A protein surface that mixes oily and charged side chains asks two things of a binder: cover the nonpolar groups snugly, and leave each charge with either water or a partner. The helical site considered here, on a reverse transcriptase zinc-binding domain-containing protein from Plakobranchidae, has that mix, with leucine, methionine and phenylalanine near lysine, arginine and aspartate.

The binder is a nanobody, and each step mutates the best version so far, the working design. All structures and binding changes come from computed predictions of each variant's interface, not from measurement.

Target sequence: MGKTGRAMYRHMNSTKPKDDIRSIPRKDQATIFRLRTEHAPLNQHLNRTNPEHPPMCPLCNHQFETVPHLLLHCPNLQDLRKQLLPTAPDINKTLYSNREQLMKTSTYYFMAMGRRAAAQRPLDY

Starting nanobody: QLQLVESGGGLVQAGGSMRLSCAASRNIGDYEVGWHRQAPGKQRELVAKILREVAIYADSVKGRFTISRDNTKNTVYLQMNSLKVEDTAVYYCAAIDYDNYPEYWGQGTQVTVSS

Predicted starting complex, target first:
């Protein structure tokens, strides 16, 4: 009889997505929080604070550069997405997950930003 | 400051192989490290880059070049196989810490592929 209660508890715990944000390095925590809050320095965000800044994705030049576009839709990031993000990804699976996936999402972001910078000729501040 | 030193360049016949090395003066495990090249009269272009265990390649070198990292030696390698005359260029190593966005560049190493 106690096995039934533990089995249900174990099943509920094994199907719940984890949020291991506190278990990853601080650099990666900051990246994930910027993505969750849509405060990453993407062009739609920058356009909201400066309307003269174009909101378009500099990689595909076809859609606004938003967090969902970067993580889920940009065709010029499909190779990185296939390597690092879950199959059939969504915001929850990529940003609210176990340590391994959060590290992969952070790595995806860093490599995507490098590709973005190369398309725009990187500038020092 | 981070210092990067490329080595391994030289003259090689088309179809041959060569390995470039980029030795760092300190730990670069959290840096994105890449190889770029510049042929005479052309703009500098990305060849390959690696961050953690993820590598990406320019289409022109896919299947022929392999980037890898040895963190115990603070060194990143570019293995170049099936070399072509159009691979002739100065090859530069670069490292980027995206939190601060500084770029560090080596001095470059010449690769010359003869037919």
């Amino acid at each position: 009889m106690g096995k039934t209660g533990r089995a249900m508890y174990r099943h509920m715990n094994s199907t719940k997505p984890k949020d291991d944000i506190r278990s990853i390095p601080r650099k990666d925590q900051a990246t994930i929080f910027r993505l969750r809050t849509e405060h990453a320095p993407l062009n739609q965000h920058l356009n909201r604070t400066n309307p003269e800044h174009p909101p378009m994705c500099p990689l595909c030049n076809h859609q606004f550069e938003t967090v969902p576009h970067l993580l889920l839709h940009c065709p010029n990031l499909q190779d990185l997405r296939k390597q690092l993000l879950p199959t059939a990804p969504d915001i929850n699976k990529t940003l609210y997950s176990n340590r391994e996936q959060l590290m992969k999402t952070s790595t995806y972001y860093f490599m995507a930003m490098g590709r973005r910078a190369a398309a725009q000729r990187p500038l020092d501040y | 400051q981070l210092q990067l030193v490329e080595s391994g360049g030289g003259l090689v016949q088309a179809g041959g192989s060569m390995r470039l090395s980029c030795a760092a003066s300190r730990n670069i495990g959290d840096y994105e490290v890449g190889w770029h090249r510049q042929a005479p009269g052309k703009q500098r272009e990305l060849v390959a880059k690696i961050l953690r265990e993820v590598a990406i390649y320019a289409d022109s070198v896919k299947g022929r070049f392999t980037i890898s990292r040895d963190n115990t030696k603070n060194t990143v390698y570019l293995q170049m196989n099936s070399l072509k005359v159009e691979d002739t260029a100065v090859y530069y190593c670069a490292a980027i810490d995206y939190d601060n966005y500084p770029e560090y560049w080596g001095q470059g190493t010449q690769v010359t592929v003869s037919s």

Numbering runs sequentially along each chain rather than following an antibody scheme. The nanobody initially reaches the target through its CDR2 loop (Leu51, Arg52, Val54, Ile56) and its CDR3 loop (Asp97, Tyr98, Asp99).

The first step makes V54I and D97N, and the predicted effect is negative. Val54 rests against target Leu84, Thr107 and Met111, while Asp97 forms a salt bridge with target Lys27. The variant has no reliable modelled placement, so we can only infer that extra bulk or the lost charge is responsible. The starting nanobody stays.

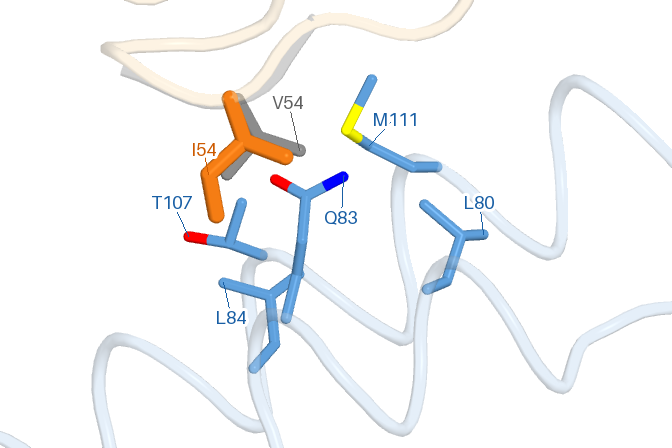
V54I overlaid on the earlier pose, with the old side chain gray, the new one orange, and target residues including Leu84, Thr107 and Met111 blue. The close-ups each come from a single predicted structure, whose polar contacts are dashed; the discussion ignores those that don't recur across predictions.

Next come K49F and R52Y in CDR2, which are expected to reduce affinity. Lys49 only grazes target Met111, but Arg52 pairs with target Asp28 and hydrogen-bonds to Thr107. No convincing complex emerges, plausibly because tyrosine cannot replace that salt bridge.

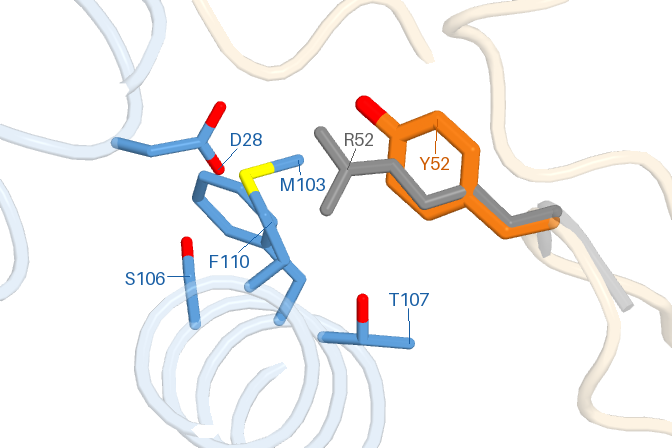
R52Y superimposed on the earlier pose, near target Asp28 and Thr107.

For R52H, V54L and Y101K together, the predicted effect is negative. Tyr101 has no stable contact to lose, so suspicion falls on CDR2: histidine is short and mostly neutral, a poor partner for target Asp28, and leucine may crowd target Leu84 and Met111. The variant's placement is too uncertain to tell.

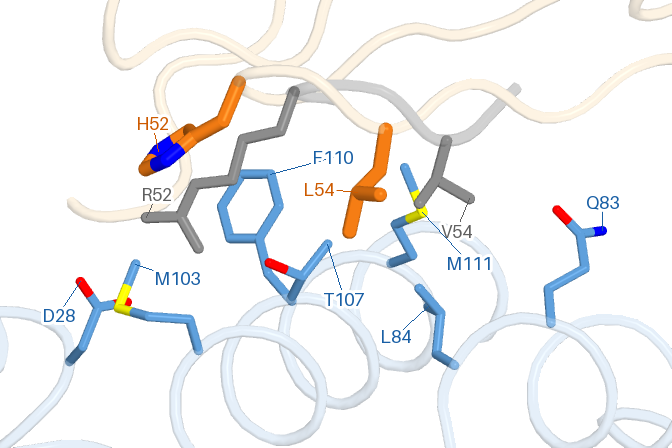
V54L and R52H with target Asp28, Leu84, Thr107 and Met111.

Pairing E32I in CDR1 with V54A is expected to enhance affinity, and this becomes the working design. Glu32 only skims target Phe110 and Met111, whereas Ile32 settles against Met111. Ala54 keeps target Leu84 and Met111 but lets go of Thr107.

The nanobody also shifts: Glu53 meets target Leu84, Ile56 meets target Leu80, and the Ala55 backbone hydrogen-bonds to target Gln83. A smaller residue may let the loop seat closer, and removing a charge beside an oily patch may help too, but the two effects cannot be separated.

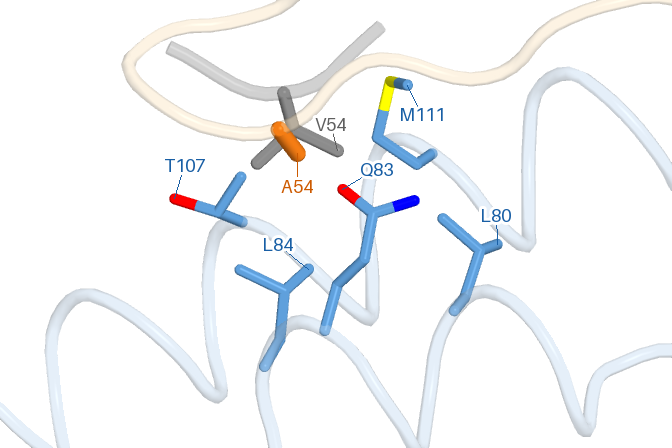
V54A among target Leu80, Gln83, Leu84, Thr107 and Met111.

The next step combines R52N, D97R and N100D, with a strongly negative predicted effect. In the shifted pose, Asp97 has no regular partner and Asn100 merely brushes target Met113 and Gly114, while Arg52 still holds target Asp28 and Thr107. Losing those bonds is a likely reason the variant finds no clear pose.

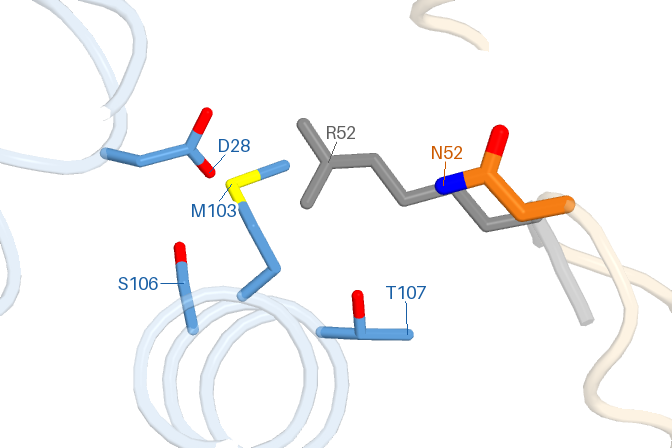
R52N overlaid on the earlier pose, beside target Asp28 and Thr107.

E53R with E103D is expected to reduce affinity sharply. Glu53 lies against target Leu84 and Lys104, so arginine could bring two positive charges together. Glu103, in CDR3, hardly reaches target Arg121 and Tyr125. Without a dependable model of the variant, repulsion remains a guess.

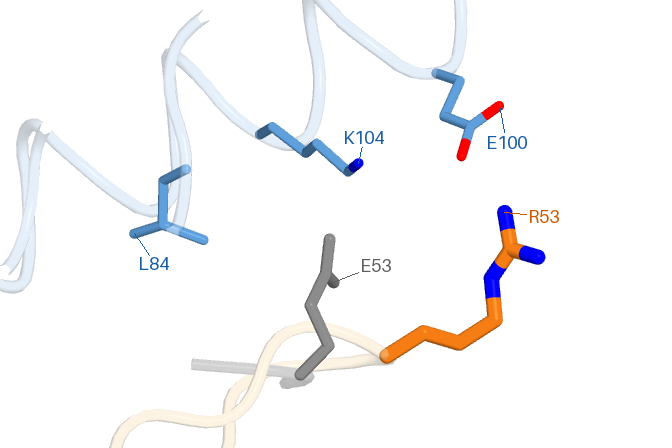
E53R with target Leu84, Glu100 and Lys104.

With Y98F and N100D, the predicted effect is about neutral, and neither is kept. Phe98 leans on target Lys27 and Phe110 just as tyrosine does, suggesting the hydroxyl is dispensable. Position 100 gives up only a marginal contact with target Met113 and Gly114.

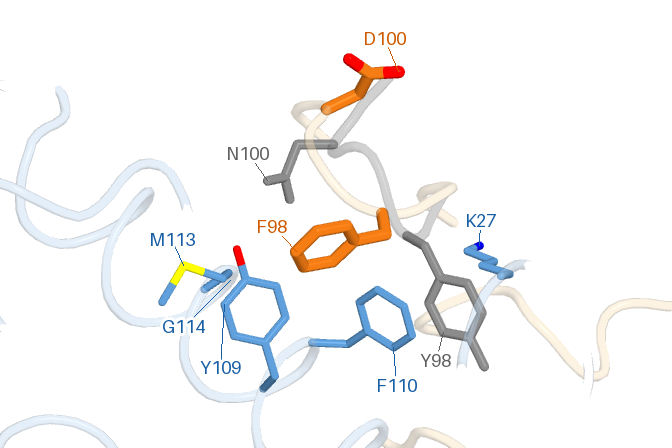
Y98F and N100D with target Lys27, Phe110, Met113 and Gly114.

R52H and I56L together are expected to reduce affinity greatly. Ile56 covers target Leu80 and Met111, and leucine preserves its size and oiliness. Histidine is the more drastic change, removing the arginine that pairs with target Asp28, although the variant cannot be placed well enough to assign blame.

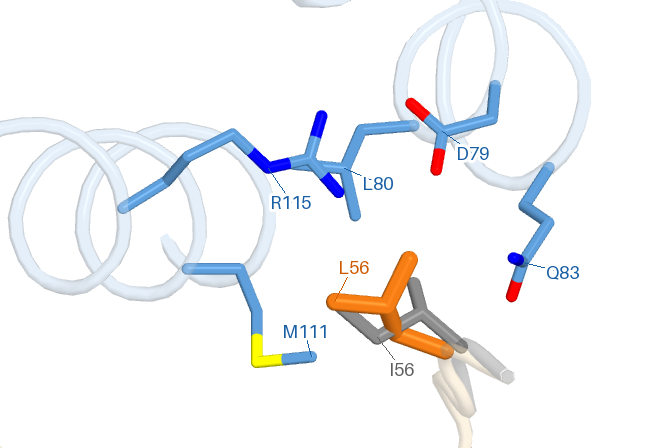
I56L superimposed on the earlier pose, near target Leu80, Met111 and Arg115.

Combining A55T with Y98F has a positive predicted effect, and both join the working design. The contacts do not explain why: Thr55 keeps the backbone hydrogen bond to target Gln83, and Phe98 keeps target Lys27 and Phe110. The earlier neutral step containing Y98F points toward threonine, though N100D clouds that comparison.

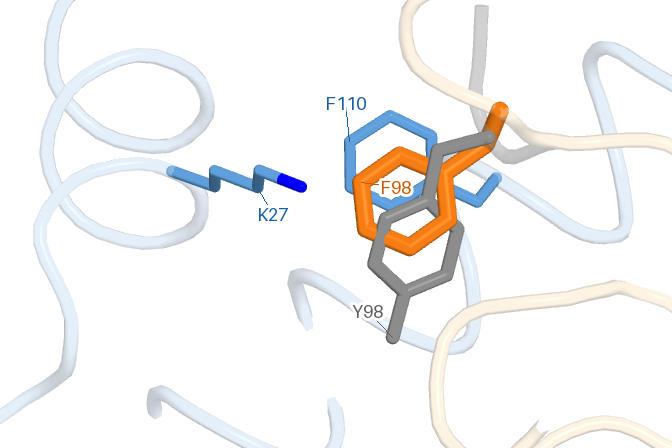
Y98F beside target Lys27 and Phe110.

A54V and I56L follow, and the predicted effect is strongly negative. Val54 regains target Thr107, and Leu56 retains target Leu80 and Met111. The losses appear elsewhere: Glu53 leaves target Leu84, Thr55 loses its bond to target Gln83, and Asp99 loses a salt bridge to target Lys27. Valine may act as a wedge, gaining a local contact while lifting its neighbours away.

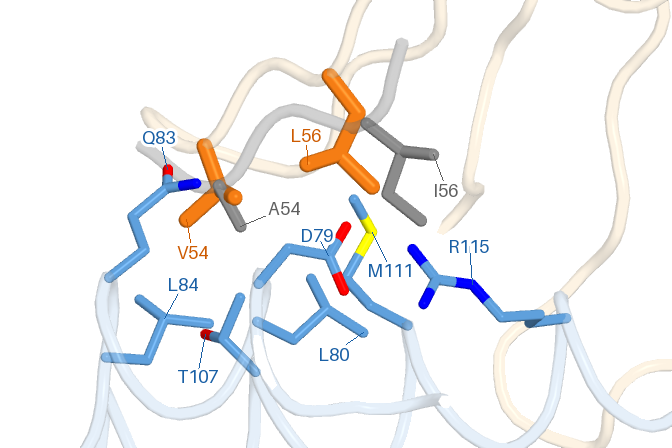
A54V and I56L with target Leu80, Gln83, Leu84, Thr107 and Met111.

The trio L51F, A54L and F98R is expected to reduce affinity substantially, and it yields no trustworthy pose. Leu51 sits on target Thr107 and Met111, and Ala54 on target Leu84 and Met111, so enlarging both may overfill the space. Arg98 would also put a positive charge where a ring meets target Lys27 and Phe110.

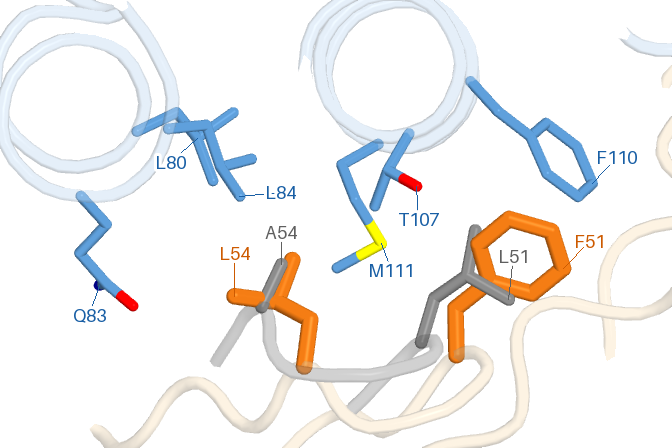
A54L and L51F with target Leu84, Thr107, Phe110 and Met111.

For E53K with D99Q, the predicted effect is heavily negative. Glu53 touches target Leu84, and Asp99 forms a salt bridge with target Lys27. The new geometry is unresolved, but reversing one negative charge and erasing another probably suits this lysine-bearing surface poorly.

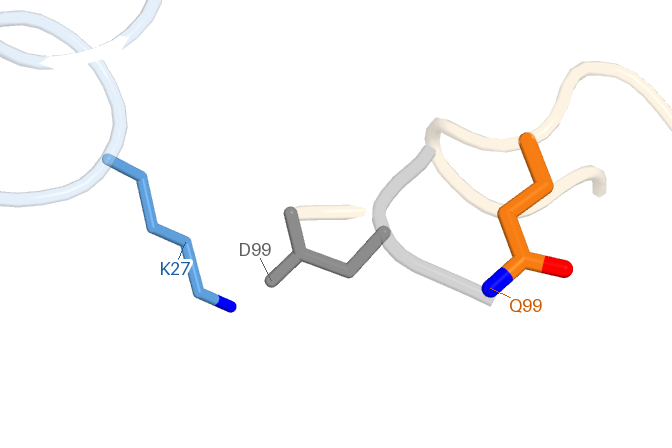
D99Q overlaid on the earlier pose, next to target Lys27.

A54V and I56L return alongside I96Y in CDR3, a set expected to reduce affinity markedly. Ile96 makes no lasting contact, and tyrosine there does not rescue the pair. No clear pose is found, though crowding by valine near target Leu84 and Met111 is again plausible.

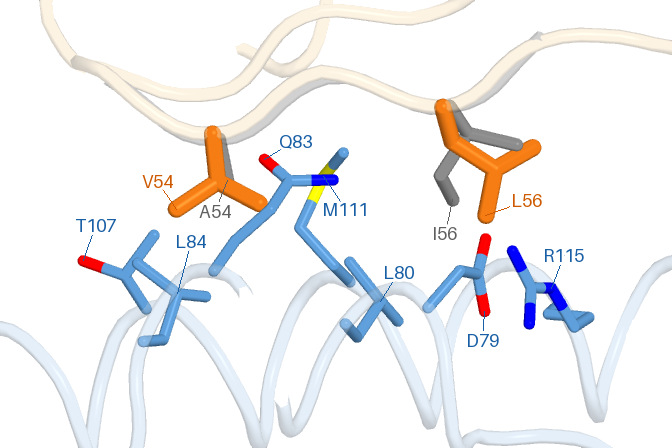
A54V and I56L superimposed on the earlier pose, near target Leu80, Leu84 and Met111.

With I56L, F98L and Y101R, the predicted effect is positive, and all three enter the working design. Leu56 keeps target Leu80 and Met111 and adds Arg115. Leu98 meets target Lys27 and Phe110 as the ring did, while Arg101, like the tyrosine, has no consistent partner.

Elsewhere, Lys49 gains target Met111 and Leu51 gains target Phe110, as Ile32 eases off Met111. No single mutation can take the credit, but Leu56 is evidently acceptable here. Its earlier appearances all came with R52H or A54V.

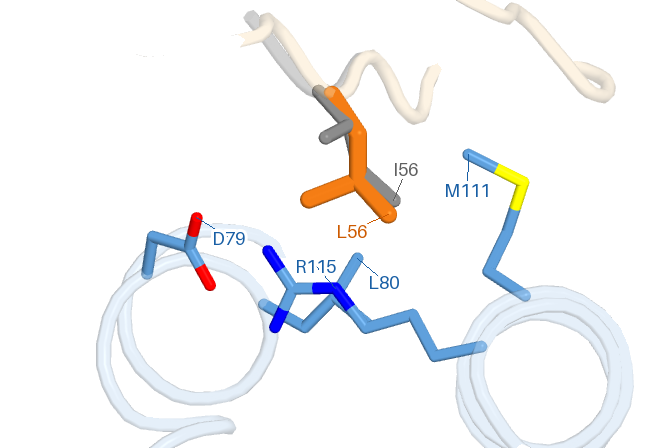
I56L with target Asp79, Leu80, Met111 and Arg115.

I32F plus L51G is expected to reduce affinity severely. Ile32 now only brushes target Phe110 and Met111, whereas Leu51 spans target Thr107, Phe110 and Met111. Glycine removes that side chain and loosens the loop, which may be why no stable arrangement is predicted, even with a larger residue at position 32.

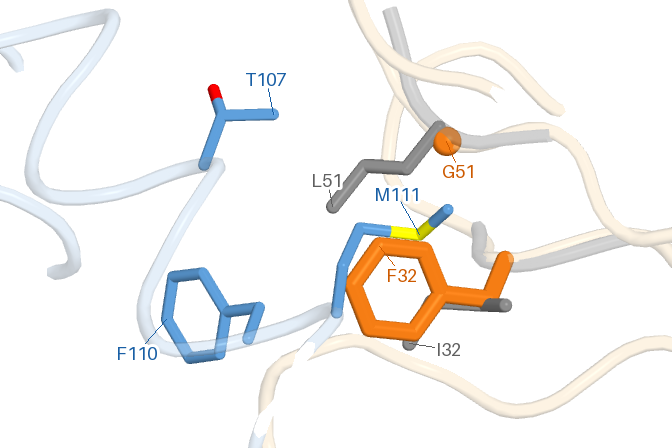
L51G and I32F overlaid on the earlier pose, near target Thr107, Phe110 and Met111.

T55A and L98Y restore two starting residues, with a strongly negative predicted effect. Ala55 still bonds through its backbone to target Gln83, and Tyr98 still meets target Lys27 and Phe110. Ile32 gains target Phe110 while Leu56 loses target Arg115. These modest changes hardly explain so large a drop, and neither reversal is kept.

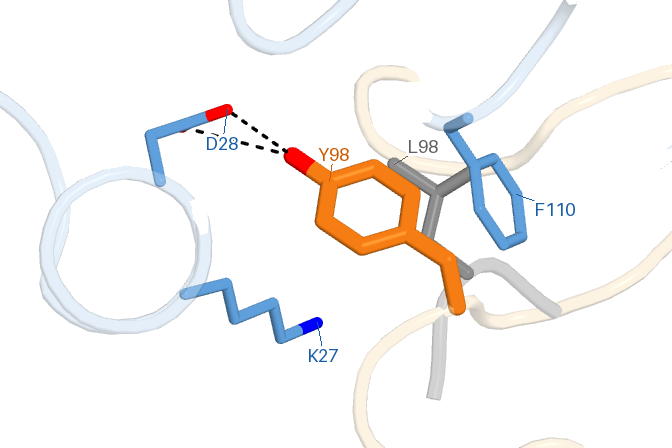
L98Y with target Lys27, Asp28 and Phe110.

The best design overall therefore carries E32I, V54A, A55T, I56L, Y98L and Y101R. Together they are expected to enhance affinity greatly over the start, although confidence in the modelled interface is only moderate.

Final nanobody: QLQLVESGGGLVQAGGSMRLSCAASRNIGDYIVGWHRQAPGKQRELVAKILREATLYADSVKGRFTISRDNTKNTVYLQMNSLKVEDTAVYYCAAIDLDNRPEYWGQGTQVTVSS

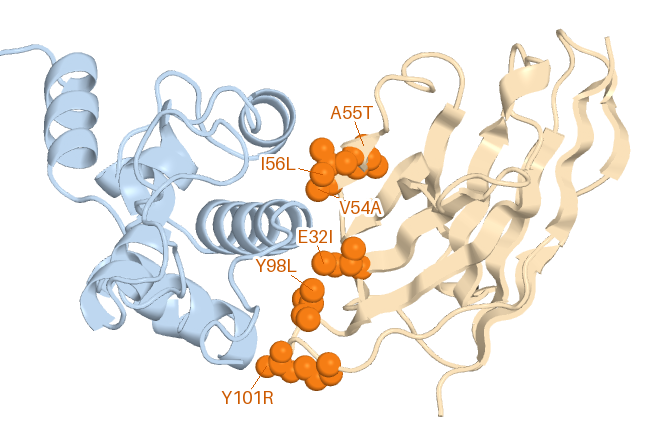
The final complex, with the target pale blue, the nanobody pale orange and its mutated side chains as orange spheres.

The predictions favor a binder whose CDR2 carries the interface. It needs a leucine-sized hydrophobe at position 51 over target Phe110 and Met111, arginine at 52 for target Asp28 and Thr107, and a small alanine at 54 against target Leu84. Threonine at 55, bonding through its backbone to target Gln83, and an aliphatic residue at 56 over target Leu80 complete the loop. In CDR3, position 98 suits a nonpolar side chain, not necessarily aromatic, against target Lys27 and Phe110.

Because mutations always come in groups, these preferences are inferences. With that caution, the predictions favor keeping the binder's acidic Glu53 and Asp99, and argue against replacing Arg52, stripping or enlarging Leu51, or adding bulk at position 54.